The starting design is a 90-residue minibinder that rests its second helix and a later loop against flagellin N-methylase.

Target sequence: MNDELKKILATAQSKRKENKLFLKKAGQQKNASLDKKFEHETNVFFEKHSCLDCANCCKTTSPIFRDVDIGRIAQHLHIKPGELVEKYLHLDEDGHYVLKKSPCPFLLDDNHCSIYSIRPQACREYPHTIRKNIYQIMDLTYRNSLICPAVATVIEKLKKEI

Starting binder: QSLLVYAKKRPKLYNKFKRVIRRVLRQAKYNDKLTDEQAKDILLKRLNEAIIAYEEEDDEDEFVNVEYEDEEYEDEFYEILEEITEEDLQ

Backbone model:
């Protein structure tokens, strides 16, 4: 992760209380205009940056693997779904399959994902800042702001506009 | 009465039932050593435990966070909750 991205995360981590309160207040309005503001600033960030510059989420967290994701990935790897689960996944308390360990076993040394084209849907949607009804996930958005420079940047920009 | 009817007015319990059912169904799907009878026994036990825990706590605001909700089992949730009655959990 380059120095710019490290500084962005350090700023978000130093503003935990401020950012958490901002997201709580913004989410209380429950309106679609918030969705569009998050989408715009997310797109602006990714015009200049790539997850290849960071990969912090792949190093530190796990997506949810849906049954469809497990089936698709197992087929691509030429193994049975049960073999994929036994080797890489465990069932959490909420009934979701997640990676047994971090960093992700499919993350390569150059930050590319070895299964990028068939990755779990949660990885396609990460960091979850482009979606309908984003107010439903303000707690998740706050937690992601501490690990994802994109989320941290979006929050900083929206605080200046609202 | 069925668990579906029982949980209909109790969103926190309904969400707990969904988590229990989802966990058992996924466990059974990927674990060849788990028999249907064993999975049913686990399911009934965990559903009963969820009811007991719910009845021992005060009702609280049902804050529902549905992010990452897995819709793959929605039909199964409905069918299982409709079939199982409170009497089945004795």
């Amino acid at each position: 992760m380059n120095d710019e991205l490290k500084k962005i995360l350090a700023t978000a981590q130093s503003k935990r209380k401020e950012n958490k309160l901002f997201l709580k207040k913004a989410g209380q309005q429950k309106n679609a205009s918030l969705d569009k503001k998050f989408e715009h600033e997310t797109n602006v960030f990714f015009e200049k940056h790539s997850c290849l510059d960071c990969a912090n989420c792949c190093k530190t967290t796990s997506p949810i693997f849906r049954d469809v994701d497990i089936g698709r990935i197992a087929q691509h790897l030429h193994i049975k779904p049960g073999e994929l689960v036994e080797k890489y996944l465990h069932l959490d308390e909420d009934g979701h399959y997640v990676l047994k360990k971090s960093p992700c076993p499919f993350l390569l040394d150059d930050n590319h994902c070895s299964i990028y084209s068939i990755r779990p849907q949660a990885c396609r949607e990460y960091p979850h800042t482009i979606r309908k009804n984003i107010y439903q996930i303000m707690d998740l958005t706050y937690r992601n702001s501490l690990i994802c420079p994109a989320v941290a940047t979006v929050i900083e920009k929206l605080k200046k506009e609202i | 009465q069925s668990l579906l009817v029982y949980a209909k007015k109790r969103p926190k319990l309904y969400n707990k039932f969904k988590r229990v059912i989802r966990r058992v169904l996924r466990q059974a799907k990927y674990n060849d050593k788990l028999t249907d009878e064993q999975a049913k026994d686990i399911l009934l036990k965990r559903l009963n435990e969820a009811i007991i825990a719910y009845e021992e706590e005060d009702d609280e605001d049902e804050f529902v966070n549905v992010e990452y909700e897995d819709e793959e089992y929605e039909d199964e949730f409905y069918e299982i909750l409709e079939e199982i009655t409170e009497e089945d959990l004795q």

All structures and outcomes described here are computed, and none has been measured.

On the binder's helix, Arg19, Arg22 and Arg23 face the target's strands and turn from Leu91 to Tyr97. Binder Arg26, Lys29 and Tyr30 join the loop residues Glu72 and Tyr73 around target Asp67. Each candidate carries substitutions in the binder and is compared with the template, the best design so far.

The first candidate, R19N+Y73N, replaces an arginine salt-bridged to target Asp94 and a tyrosine hydrogen-bonded to target Asp67. Computed binding goes down. Asn19 still hydrogen-bonds to Asp94, but Asn73 finds no lasting partner, so the lost charge pair, the lost tyrosine contact or both may be responsible.

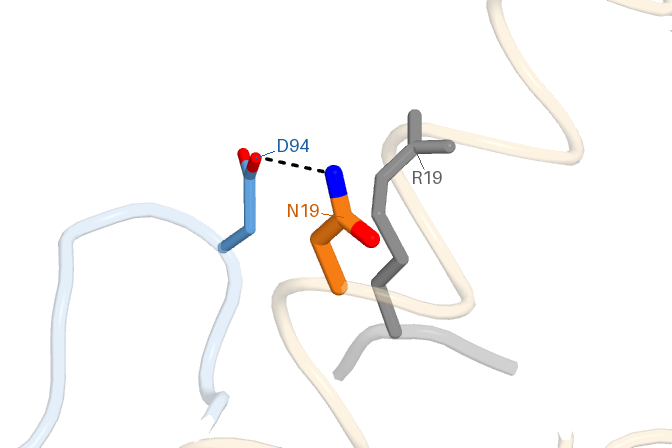
R19N beside target Asp94, with the old side chain gray, the new one orange and the target blue. Here and below, any dashes link polar atoms that lie close in one sampled model; only those that persist from model to model count as bonds in the text.

In R22N+R26Q, both original arginines hydrogen-bond to the backbone of the target's turn, and Arg26 also pairs with target Asp67. The candidate is a far poorer predicted binder, with no reliable placement. Shorter, neutral amides probably cannot tie these two acidic regions together.

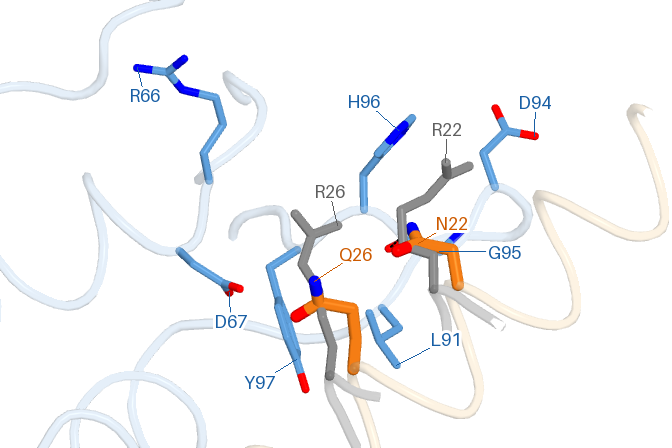
R22N+R26Q near target Asp67, Asp94, Gly95 and Tyr97.

Y30W+Y73D alters two tyrosines that hydrogen-bond to target Asp67; Tyr30 also lies against target Ile70, Pro81, Val85 and Tyr97. Computed binding drops sharply, and the pose becomes uncertain. Tryptophan may fit this patch badly, while aspartate could repel Asp67.

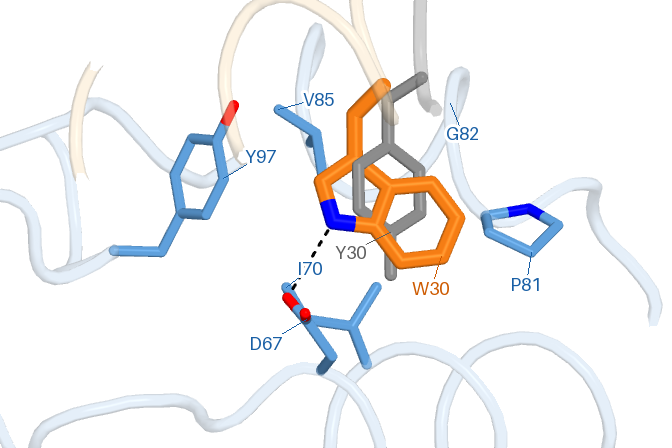
Y30W among target Asp67, Ile70, Pro81, Val85 and Tyr97.

R22L+Y73H changes the arginine bonded to the backbone of target Asp94 and the tyrosine beside target Asp67. The pair is predicted to be harmful. No dependable structure emerges, although leucine's side chain cannot supply the arginine's hydrogen bond, which may contribute.

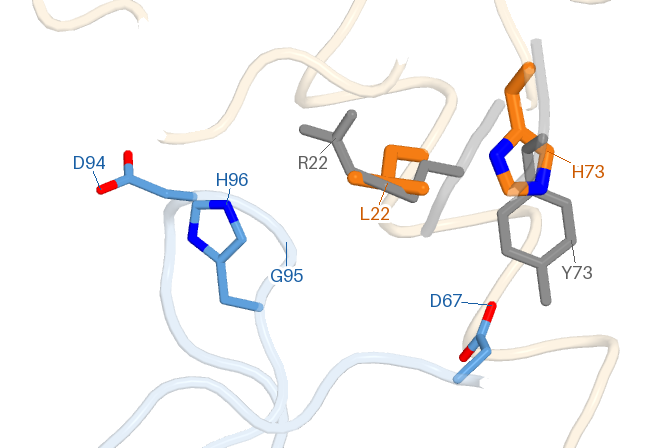
R22L+Y73H with target Asp67, Asp94, Gly95 and His96.

N65Y+Y73K replaces an asparagine that grazes target Gln136 and Ile137, together with the tyrosine on target Asp67. This is a poorer predicted binder. Tyr65 stays peripheral, and although Lys73 forms a salt bridge with Asp67, neighbouring binder Glu72 loses contacts with target Arg66 and the Asp67 backbone. Complementary charge apparently does not make up for a loosened loop.

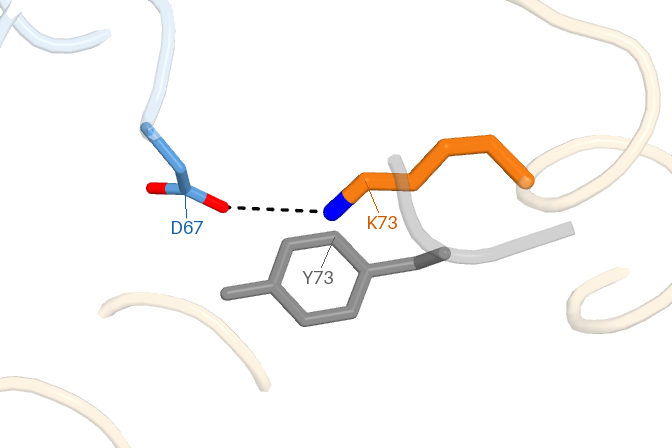
Y73K next to target Asp67.

Q27E+N65S involves two marginal residues, Gln27 near target Leu91 and Tyr97, and Asn65 near target Gln136. The change is predicted to be harmless but brings no gain, so the template stays. Glu27 remains at the fringe and Ser65 has no steady partner, suggesting that neither position contributes much.

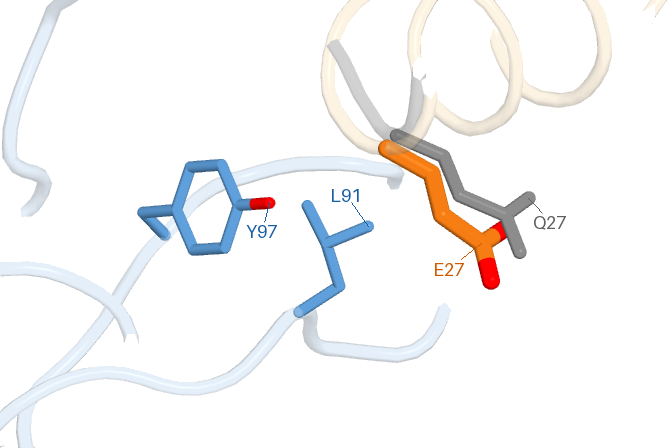
Q27E near target Leu91 and Tyr97.

In R23N+E72L, the original arginine touches target Leu91 and Gly95 and bonds to the Asp92 backbone, while the glutamate bonds to the backbone of target Asp67 and Val68. Computed binding falls steeply, leaving no trustworthy pose. Leucine's side chain cannot accept those hydrogen bonds, and asparagine may be too small to cover Leu91.

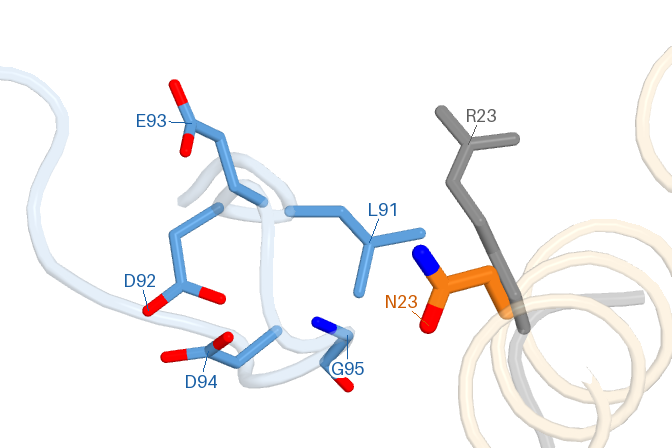
R23N beside target Leu91 through Gly95.

R23I+R26Q exchanges the arginine over target Leu91 and the one paired with target Asp67. The combination is predicted to be harmful. Ile23 retains only target Gly95, and Gln26 keeps its Leu91 and Tyr97 contacts but trades the salt bridge for a hydrogen bond. Lost reach and charge are plausible causes.

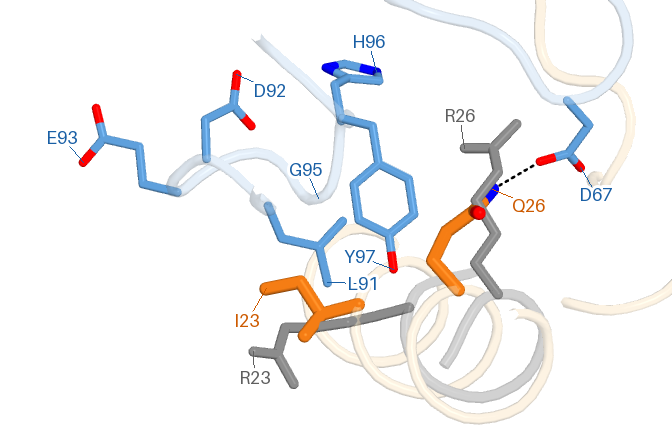
R23I+R26Q with target Asp67, Leu91, Gly95 and Tyr97.

R19K+R23F exchanges the arginine paired with target Asp94 and the one over target Leu91 and Gly95. Computed binding goes up, and this candidate becomes the template. Lys19 preserves the salt bridge, while Phe23 covers Leu91 and Gly95 without the hydrogen bond to target Asp92. A flat ring may suit this surface, although neither substitution is tested alone.

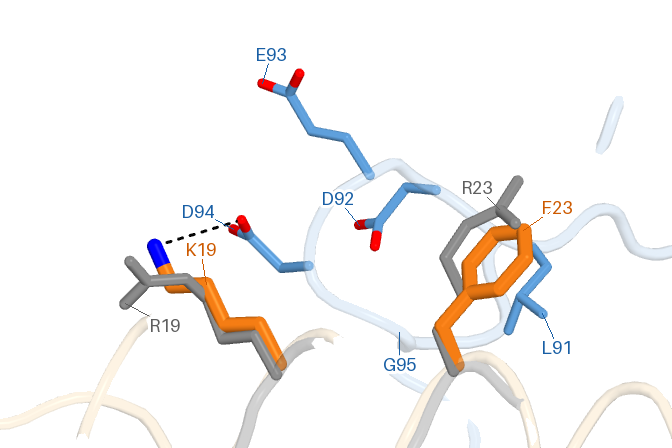
R19K+R23F along target Leu91 through Gly95.

V66G+E67D changes a loop valine resting on target Gln136 and a glutamate that skims target His96. The result is a better predicted binder, and both substitutions are carried forward. Gly66 forms a backbone-to-backbone hydrogen bond with Gln136, perhaps allowed by glycine's flexibility. The binder's new Asp67 sits near the like-charged target Asp94, which does not explain a gain.

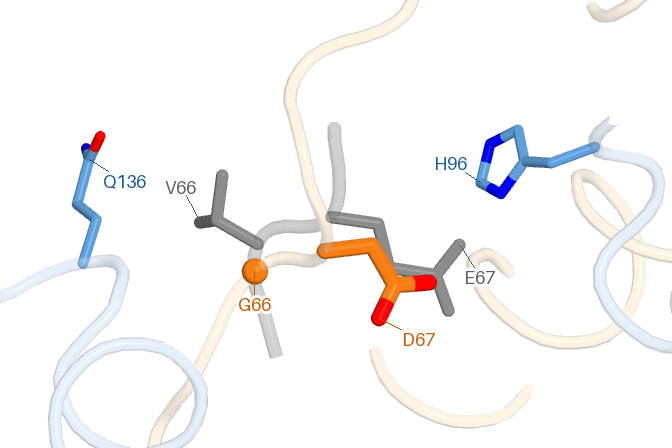
V66G+E67D with target His96 and Gln136.

In F63Y+Y68F, the template's Phe63 touches target Lys20, Lys24, Met138 and Asp139, and its Tyr68 touches target Ile64, Ala122 and His128. Computed binding goes down. The binder shifts, Tyr63 makes only glancing contact, and Phe68 lies against target His128, Arg131, Ile137 and Leu140. The hydroxyl of Tyr68 may help hold the loop in position.

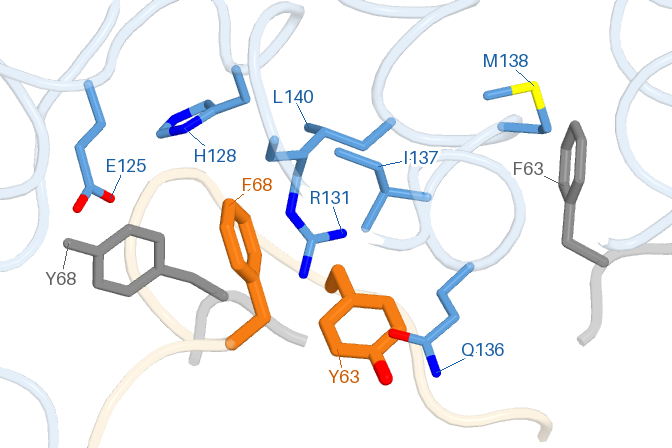
F63Y+Y68F near target His128, Arg131, Ile137 and Leu140.

F63Y+G66V again replaces the phenylalanine on target Lys20, Lys24, Met138 and Asp139, now with the glycine bonded to target Gln136. The pair is predicted to be helpful and enters the template. Val66 rests on Gln136 again, while Tyr63 hardly reaches it. The gain may lie in new hydrogen bonds elsewhere, from binder Arg26 and Asp67 to target His96 and from binder Tyr68 to the backbone of target Ile64. This also points to Y68F as the likelier cause of the preceding loss.

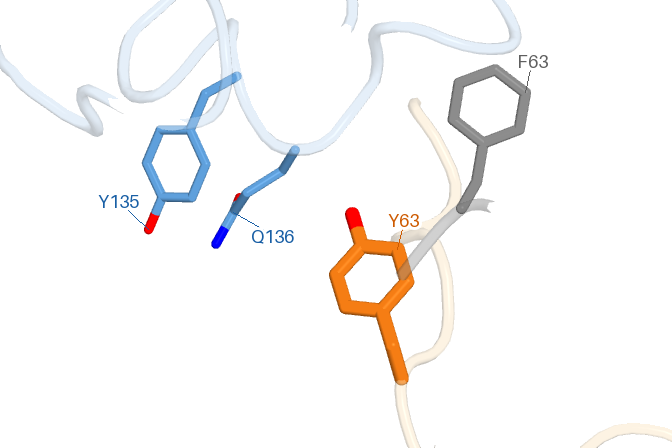
F63Y near target Tyr135 and Gln136, with the old binder laid onto the new pose.

R22L+Y30L replaces the arginine on the target's turn and the tyrosine spanning target Asp67 and the Ile70 patch. This is a much poorer predicted binder, and its placement is unresolved. Both leucines lack hydrogen-bonding side chains, so hydrophobic character alone seems insufficient.

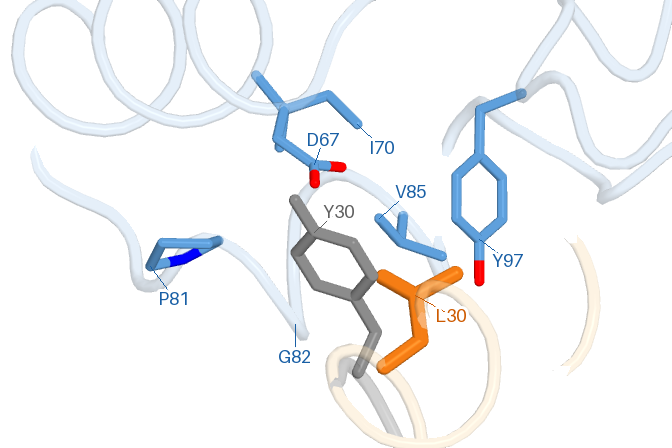
Y30L laid onto the earlier design's pose, near target Asp67, Ile70, Pro81 and Tyr97.

Y30K+D67L changes the same tyrosine and the binder aspartate bonded to target His96. It is predicted to be very harmful, with no credible pose. Lysine could in principle pair with target Asp67, but probably covers the nonpolar patch poorly, and leucine cannot keep the histidine bond.

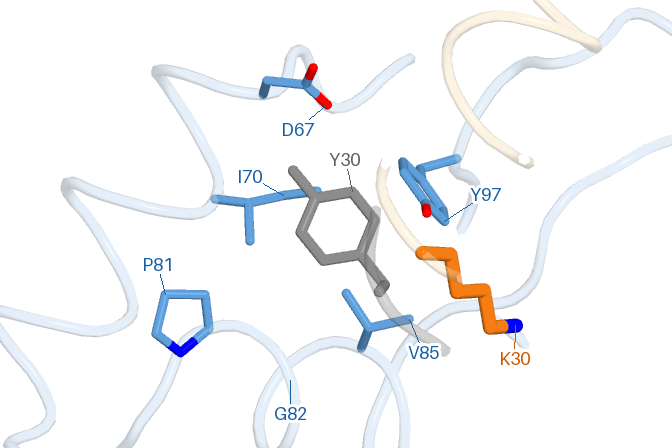
Y30K among target Asp67, Ile70, Val85 and Tyr97.

R26Y+K29R replaces the arginine linking target Asp67, Gly95 and His96, and a lysine lying against that aspartate. Computed binding goes far down, and the contacts cannot be assigned reliably. Since K29R conserves charge, losing Arg26 is the more plausible cause, though it is not isolated.

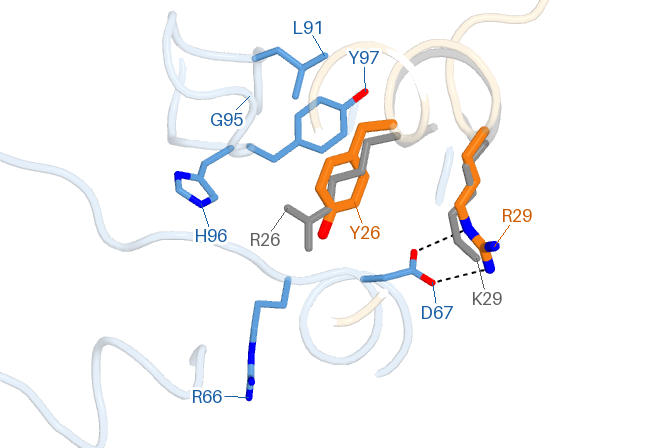
R26Y+K29R with target Asp67, Leu91, His96 and Tyr97.

The best design overall is R19K+R23F+F63Y+E67D, a far better predicted binder than the start, with a confidently modelled interface.

Its sequence: QSLLVYAKKRPKLYNKFKKVIRFVLRQAKYNDKLTDEQAKDILLKRLNEAIIAYEEEDDEDEYVNVDYEDEEYEDEFYEILEEITEEDLQ

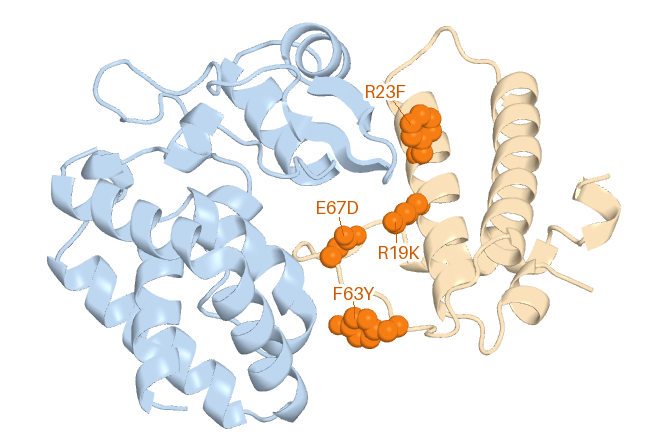
The final complex, with the target pale blue, the binder pale orange and side chains that differ from the start as orange spheres.

The predictions favor a binder that surrounds target Asp67 with polar partners while covering the adjacent nonpolar surface. On the binder's helix, this means Arg26 for the salt bridge, Tyr30 for both ring and hydroxyl, Arg22 for the target's backbone, a positive residue at 19 and an aromatic ring at 23. In the binder's loop, they favor keeping the hydrogen bonds of Asp67, Tyr68, Glu72 and Tyr73, whereas positions 27, 65 and 66 appear more tolerant. Because substitutions come in pairs, individual roles remain inferences, but every candidate replacing binder Arg22, Arg26, Tyr30, Tyr68, Glu72 or Tyr73 is a poorer predicted binder, so these are the changes to avoid.